# Single-residue changes to an antibody Fv modelled against a Sphingobium HPt domain-containing protein

Target, an HPt domain-containing protein from an unclassified Sphingobium (possibly one domain of it): MTGVDVRLEQLRLRFLARCQADLVNIRNPSLPMEDLQKIAHRIAGMAGTVGLGTLGDAAFALDQEFRHGKEGHAAQRVLAERFADALEITLERHSPKA

Starting Fv, with VH and VL each numbered sequentially: VH: EVQLVESGGGLVQPGGSLRLSCAASGFDIIDYLIHWVRQAPGKGLEWVGWIYADYNDSDYADSVKGRFTISADTSKNTAYLQMNSLRAEDTAVYYCARQSYEGIYWGQGTLVTVSS VL: DIQMTQSPSSLSASVGDRVTITCRASQDNKYWLAWYQQKPGKAPKLLIYSANTLKSGVPSRFSGSGSGTDFTLTISSLQPEDFATYYCQQKDLLIWTFGQGTKVEIK

This is the structural model for those sequences.
């Protein structure tokens, strides 16, 4: 664990515990797009802080698509799938066990 | 529409106390680290500390550790900076701030003057 | 602790000049570096994040470069409204670290 503070790891684990429910919600095809944007915005803002830059990048790409409003429901769907995949991979890598 | 508004600044004597408020809108403070940053007149930006209200976890710069306490009231969506044992060098504009991917959402700041 | 050292501490330049400000971190923490512009009496304004990505709405005369520990902010053609103090910022273990600032004065 190169350069990682114990406190940073504790905050990361708490952040990821919250993200478990986020993944379930993101995978729900009935989730309102406003709620998806809120999740993406929160994760984009916090993921880098807790050392999860790749997750942060995926969340930000989706958040930016929502905020800058190019008419692209297909783009939003692609980015939402990438975001959900990045989140799932991140949760698996930091899972305490299988 | 992310907005942070500080209040509670003013004139206070050395050794005194003051509490600043940071009212947030457009997001829930429980979801983020809320930071305090200060800027002495004519000087640069100095990080003061942060709070993660979800777990009531916080950390502070060495210059204020033991004198300042950051807290939050999630029901009011407001963070607080309690400043005790104030010194002349604590004179500054105090900002609350939230990290985003692009950088920092800043409040407008509130001035604290510590003077006899 | 990460230290951020900006240079120069101040400079004077004419409208139209190319201005370069550097920022050096004492160690690479591999998160990100941002550049802010601050005018008197105002909160800092984000110009560049992730070292080289221009914030939406910021004029294209601003650019950022660098990696590791050495970073540069460039203003390709200085304008009168660019009179300000510029700060770099990098995260270290949840602590925000700012450079000392570079004051840009227009002749």
């Amino acid at each position: 664990m190169t350069g990682v503070d114990v406190r940073l790891e504790q905050l990361r684990l708490r952040f990821l515990a919250r993200c478990q429910a986020d993944l379930v919600n993101i995978r729900n095809p009935s989730l309102p797009m406003e709620d998806l944007q809120k999740i993406a915005h929160r994760i984009a803002g916090m993921a880098g802080t807790v050392g999860l830059g790749t997750l942060g990048d995926a969340a930000f790409a989706l958040d930016q698509e929502f905020r800058h409003g190019k008419e692209g429901h297909a783009a939003q769907r692609v980015l939402a799938e990438r975001f959900a995949d990045a989140l799932e991979i991140t949760l698996e890598r930091h899972s305490p066990k299988a | 529409e992310v907005q942070l508004v500080e209040s509670g600044g003013g004139l206070v004597q050395p050794g005194g106390s003051l509490r600043l408020s940071c009212a947030a809108s457009g997001f829930d403070i429980i979801d983020y680290l809320i930071h305090w940053v200060r800027q002495a007149p004519g000087k640069g930006l100095e990080w003061v500390g942060w709070i993660y209200a979800d777990y009531n976890d916080s950390d502070y710069a060495d210059s204020v550790k033991g004198r300042f306490t950051i807290s939050a009231d999630t029901s009011k969506n407001t963070a607080y900076l309690q400043m005790n044992s104030l010194r002349a060098e604590d004179t500054a504009v105090y900002y609350c701030a939230r990290q985003s991917y692009e950088g920092i959402y800043w409040g407008q700041g509130t001035l604290v003057t510590v003077s006899s | 602790d990460i230290q951020m050292t900006q240079s120069p501490s101040s400079l004077s330049a004419s409208v139209g000049d190319r201005v370069t400000i550097t920022c050096r971190a004492s160690q690479d923490n591999k998160y990100w570096l941002a550049w802010y512009q601050q005018k008197p009496g105002k909160a800092p304004k984000l110009l560049i994040y992730s070292a080289n990505t221009l914030k939406s709405g910021v004029p294209s005369r601003f650019s950022g470069s660098g990696s590791g520990t050495d970073f540069t902010l460039t203003i390709s053609s200085l304008q009168p409204e660019d009179f300000a103090t510029y700060y770099c910022q990098q995260k270290d273990l949840l602590i925000w670290t700012f450079g000392q600032g570079t004051k840009v004065e227009i002749k």

All structures here were computed rather than measured, and every effect on binding is a prediction drawn from them.

## Trial 1: VH S100T

VH S100, in CDR-H3, lay at the edge of contact with target G45 and was changed to threonine. Predicted affinity was severely compromised relative to the starting design, which remained the incumbent.

The variant could not be placed reliably on the target. Threonine adds a methyl group close to the backbone, and where a loop approaches a helical glycine there may be no room for even that much.

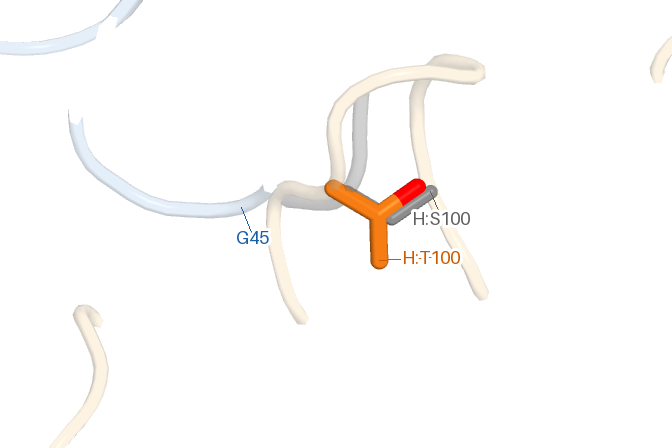
VH S100T near target G45, with the variant laid onto the earlier design's pose, the old side chain in gray, the new one in orange and target residues in blue. Here and below, any dashes link polar atoms that lie close in one sampled model; the text follows the consensus of the predictions, so the two can differ.

## Trial 2: VH E102G

VH E102, also in CDR-H3, rested against target F60 and was replaced by glycine. The computed outcome was a steep decline in binding, and the change was dropped.

No dependable binding pose emerged. Glycine removes the methylene groups that can cover an aromatic ring and also makes a loop more flexible, so either effect could have been responsible.

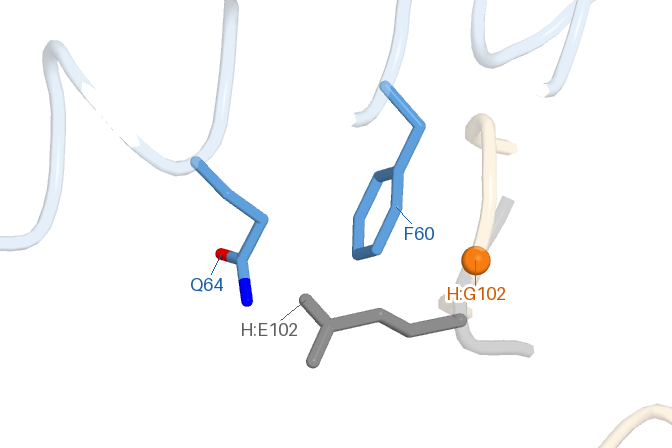
VH E102G laid onto the earlier design's pose, with target F60 and Q64.

## Trial 3: VH Y101W

VH Y101, in CDR-H3, lay across target A44, G56, D57 and F60 and formed a hydrogen bond to D57. According to the prediction, the tryptophan variant bound worse than the incumbent, and it was not retained.

Its position on the target was uncertain. Alanine and glycine leave a shallow surface on a helix that suits a flat ring, but the larger indole probably could not reproduce both the fit of tyrosine and the placement of its hydroxyl.

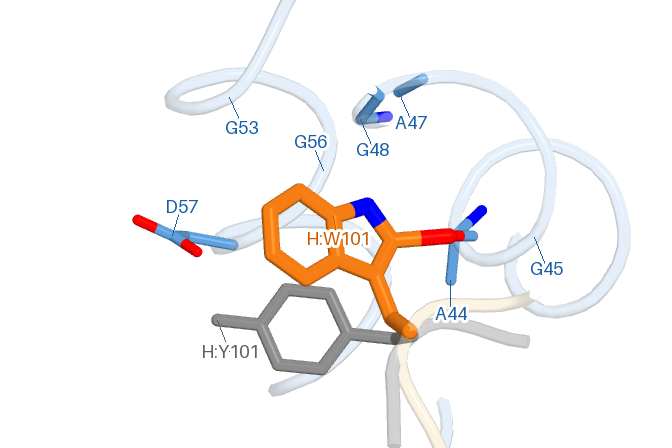
VH Y101W with target A44, G45, A47, G48, G53, G56 and D57.

## Trial 4: VH Y101R

The same tyrosine, with its hydrogen bond to target D57, was next changed to arginine. The Y101R variant showed greatly reduced predicted binding and was discarded.

The model gave no trustworthy complex. Arginine could in principle pair with D57, but a long, flexible, charged side chain was apparently a poor substitute for a rigid ring against target A44, G56 and F60.

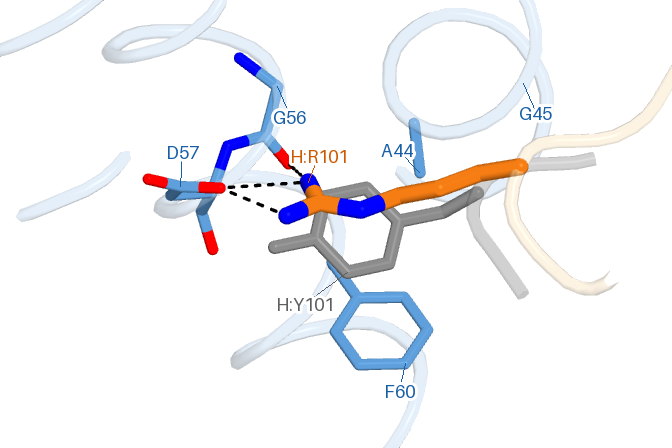
VH Y101R with target A44, G45, G56, D57 and F60.

## Trial 5: VL Y49F

VL Y49, a framework residue that grazed target F60, was changed to phenylalanine. This variant was expected to bind about as well as the incumbent, which stayed in place.

VL F49 made no persistent contact with the target. The hydroxyl, and the marginal contact with F60, therefore seemed to contribute little.

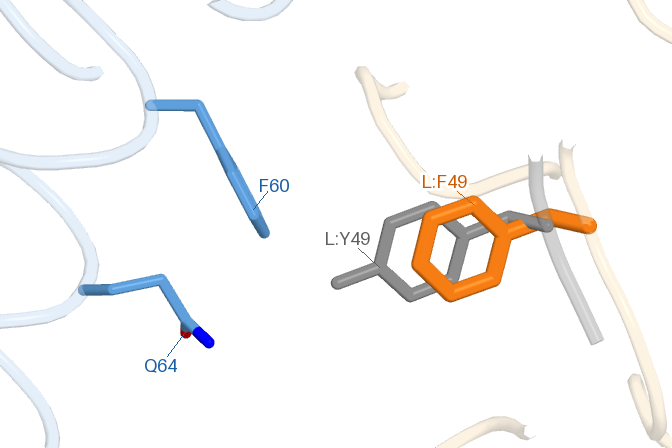
VL Y49F with target F60 and Q64.

## Trial 6: VH Y101L

Leucine was substituted for VH Y101, the ring that covered target A44, G56, D57 and F60. Modelled affinity was heavily compromised, and the tyrosine was kept.

The variant had no well-defined pose. Leucine is hydrophobic but is shorter, branched and unable to hydrogen bond through its side chain, which suggested that this site needed more than nonpolar bulk.

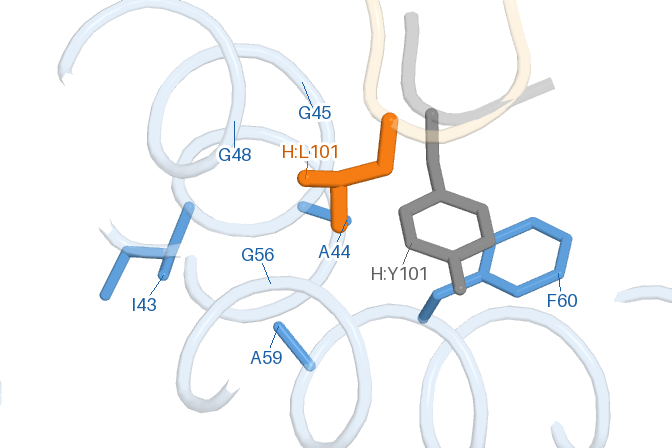
VH Y101L laid onto the earlier design's pose, with target I43, A44, G45, G48, G56, A59 and F60.

## Trial 7: VH D59Y

VH D59, in CDR-H2, made only glancing contact with target R7 and was changed to tyrosine. The predicted outcome was a large improvement in binding, and this variant became the incumbent.

VH Y59 settled against R7, while VH W50 lost its contact with that arginine. An aromatic ring can lie along the aliphatic stem of arginine or stack with its guanidinium group. Such contact was probably worth more than the charge of an aspartate that scarcely reached R7, particularly as VH D57 had already supplied a salt bridge there in the starting design.

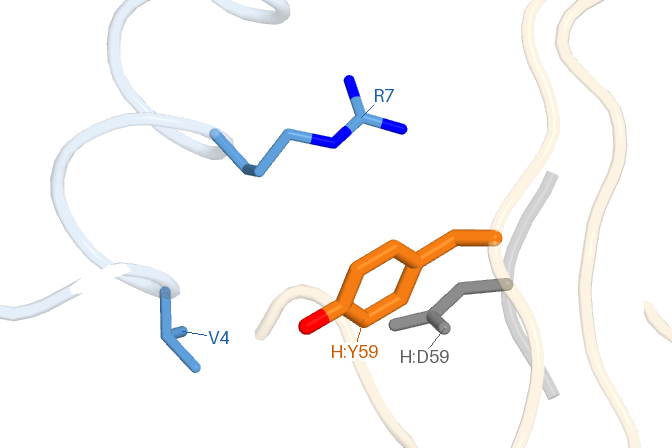
VH D59Y with target V4 and R7.

## Trial 8: VH Y55G

In the incumbent, VH Y55 of CDR-H2 lay against target R14 and hydrogen bonded to its backbone. According to the prediction, the glycine variant bound much as the incumbent did, and the change was not carried forward.

VH G55 only brushed R14, while VH L33 gained a contact with target T49. That gain may have offset the loss, or the tyrosine may have contributed less than its contacts implied.

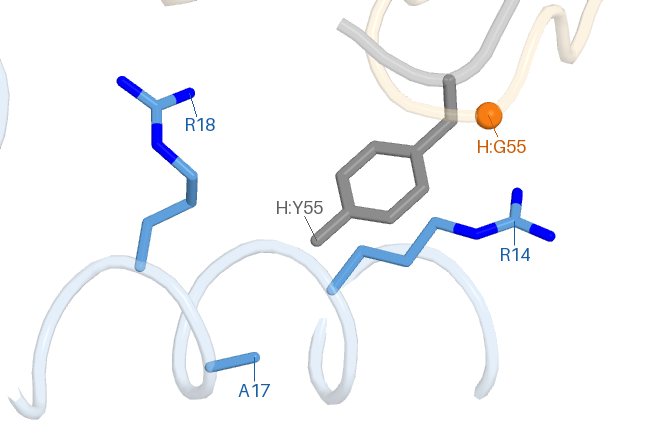
VH Y55G with target R14, A17 and R18.

## Trial 9: VH I30T

VH I30, in CDR-H1, hydrogen bonded through its backbone to target R18 and was changed to threonine. The I30T variant showed essentially unchanged predicted binding, so the incumbent stood.

VH T30 kept the same hydrogen bond. Because the interaction used the main chain, exchanging one β-branched side chain for another presumably left it undisturbed.

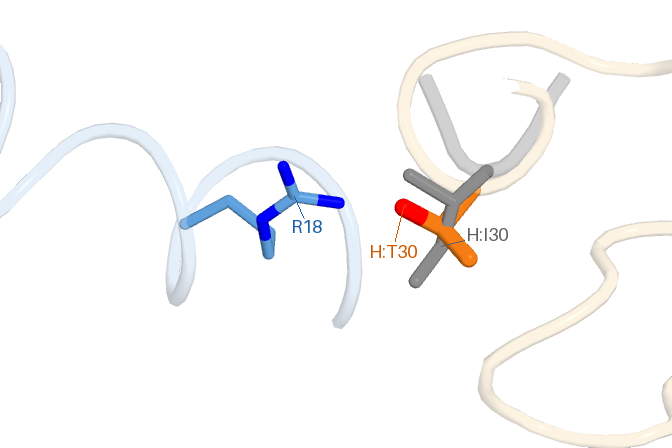
VH I30T with target R18.

## Trial 10: VH Y59A

VH Y59, which lay against target R7, was shortened to alanine. This variant was expected to bind far more weakly than the incumbent and was set aside.

VH A59 hardly reached R7, and although VH W50 regained its contact with the arginine, this did not compensate. The result suggested that the benefit of D59Y came from adding the tyrosine rather than merely removing the aspartate.

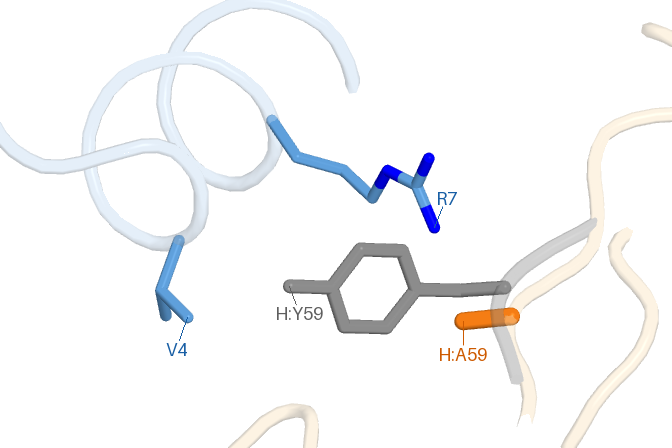
VH Y59A with target V4 and R7.

## Trial 11: VH Y59R

The tyrosine at VH 59, beside target R7, was then changed to arginine. Computed affinity was sharply compromised, and the incumbent was retained.

No reliable arrangement of the complex was found. Arginine is long enough to reach R7, but it lacks the aromatic ring and would bring like charges together.

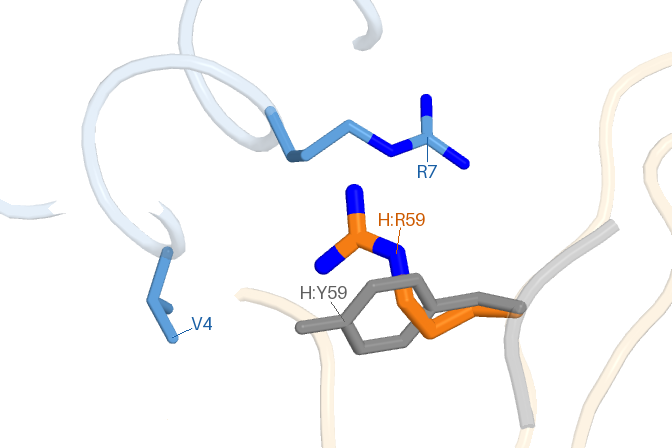
VH Y59R laid onto the earlier design's pose, with target V4 and R7.

## Trial 12: VL Y49A

VL Y49, in marginal contact with target F60, was changed to alanine. The modelled outcome was a large decline in binding, and the change was rejected.

The variant could not be positioned with any certainty, and so slight a contact did not explain the loss. Since phenylalanine had been tolerated, the ring may have served a structural role, perhaps supporting CDR-H3 where VH and VL meet.

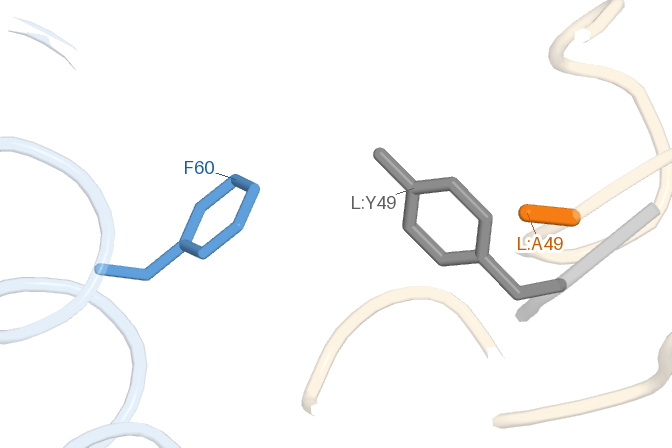
VL Y49A with target F60.

## Trial 13: VH Y101F

VH Y101 was changed to phenylalanine, removing the hydroxyl from the ring that contacted target A44, G56, D57 and F60. According to the prediction, the variant bound far worse than the incumbent, and it was not kept.

The pose was again unresolved. The hydrogen bond to D57 was the likeliest missing element. Taken with the tryptophan, arginine and leucine variants, this pointed to a need for both the shape of tyrosine and a donor at its tip.

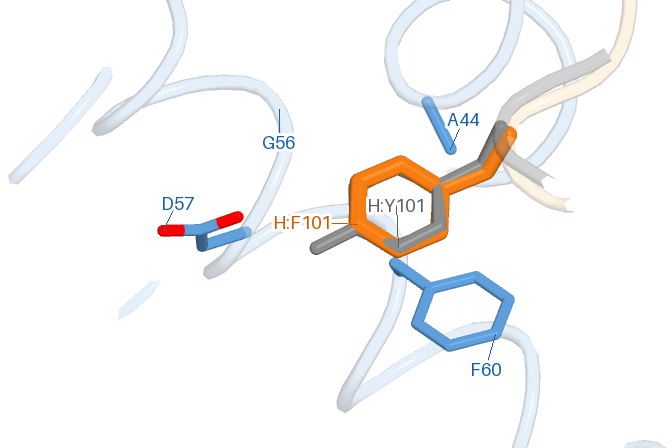
VH Y101F with target A44, G56, D57 and F60.

## Trial 14: VH R98S

VH R98, at the base of CDR-H3, lightly touched target H41 and was changed to serine. The R98S variant showed much reduced predicted binding, leaving the incumbent unchanged.

The model did not settle on a credible complex. The light contact alone hardly accounted for this, but arginine at this position often braces CDR-H3, and serine may have left the loop less well organized.

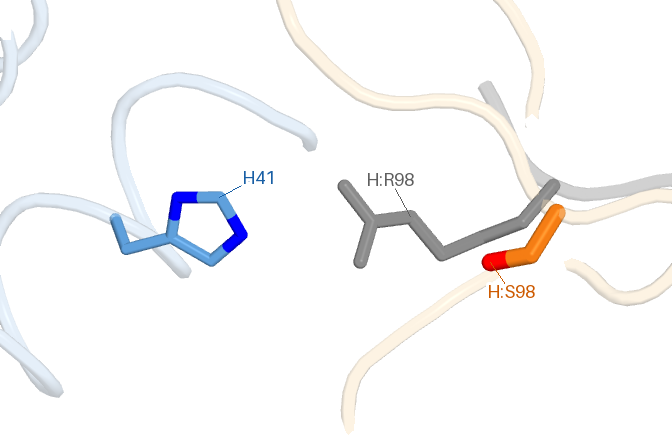
VH R98S with target H41.

## Trial 15: VH Y59G

Glycine replaced VH Y59, taking away the side chain that lay against target R7. This variant was expected to bind much more poorly than the incumbent and was dropped.

It yielded no convincing pose. As with alanine and arginine, loss of the aromatic surface was the probable cause, with added backbone flexibility a possible contributor.

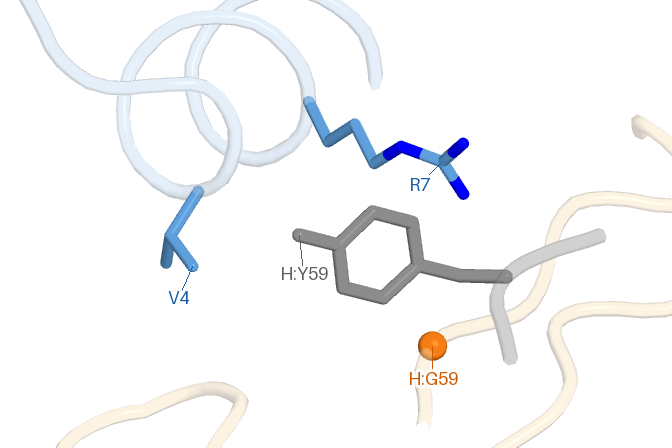
VH Y59G with target V4 and R7.

## Trial 16: VH Y32F

VH Y32, in CDR-H1, rested against target R42 and was changed to phenylalanine. Predicted affinity improved, and the variant became the incumbent.

VH F32 kept the contact with R42 and extended it to target H41, G45 and M46. Without a hydroxyl to accommodate, the ring could probably sit closer to this helix. Contacts also shifted in CDR-H2: VH W50 returned to target R7 but left L11, and VH D54 came against target R14 and formed a salt bridge with it. VH D57 lost a salt bridge to R14, and VH S58 lost its backbone hydrogen bond to R7. The gain may therefore have reflected a wider adjustment as well as the local fit.

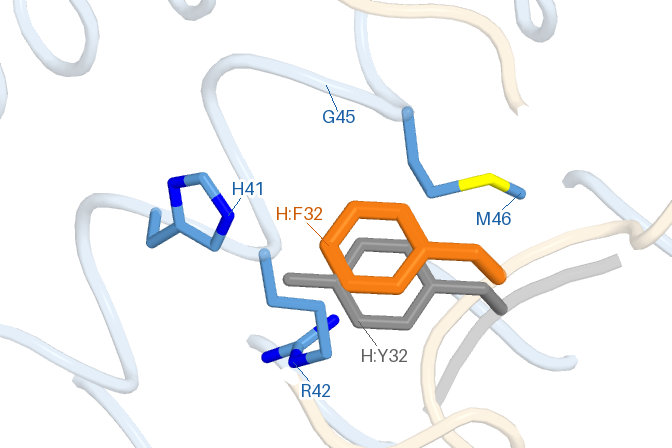
VH Y32F with target H41, R42, G45 and M46.

## The resulting design

The best design carried VH Y32F/D59Y. It was predicted to bind far better than the starting Fv, and its interface was modelled with confidence.

Final sequence: VH: EVQLVESGGGLVQPGGSLRLSCAASGFDIIDFLIHWVRQAPGKGLEWVGWIYADYNDSYYADSVKGRFTISADTSKNTAYLQMNSLRAEDTAVYYCARQSYEGIYWGQGTLVTVSS VL: DIQMTQSPSSLSASVGDRVTITCRASQDNKYWLAWYQQKPGKAPKLLIYSANTLKSGVPSRFSGSGSGTDFTLTISSLQPEDFATYYCQQKDLLIWTFGQGTKVEIK

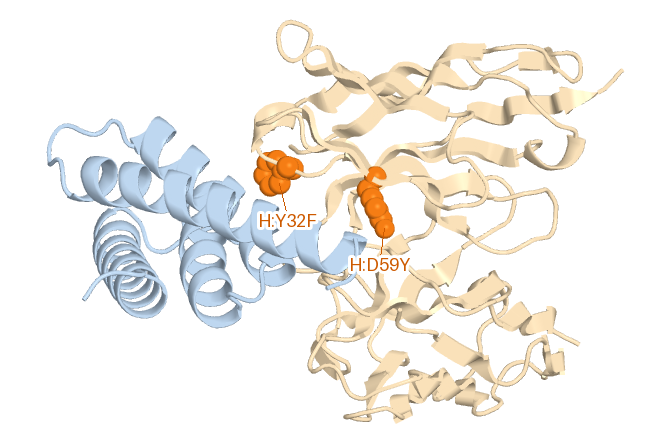
The whole final complex, with the target in pale blue, the binder in pale orange and the side chains that differ from the start as orange spheres.

## What the predictions favored at this target

The predictions favored aromatic side chains at three sites on the target's helices. VH 101 needed tyrosine, covering target A44, G56 and F60 and hydrogen bonding to D57. VH 59 did best with tyrosine, against target V4 and R7. VH 32 preferred phenylalanine to tyrosine against target H41, R42, G45 and M46. The same hydroxyl that appeared essential at VH 101 was thus better removed at VH 32.

In the final model, acidic residues met the target's basic ones: VH D28 with K38, VH D31 with R18, VH D54 with R14 and R18, and VH D57 with R7. VH L33, W50 and Y52, together with VL L94 and I95, covered target V4, R7, L8, L11 and M46. These positions were not varied, so their individual importance remained untested.

The predictions also favored leaving CDR-H3 intact, with VH R98 hydrogen bonded to target H41, a small serine at VH 100, and VH E102 against target F60. VL 49 appeared to need an aromatic ring but no hydroxyl, whereas VH 30 tolerated threonine and VH 55 tolerated glycine. The changes to avoid were any tested replacement of VH Y101, small or positively charged residues at VH 59, branching at VH 100, and truncation of VH R98, VH E102 or VL Y49.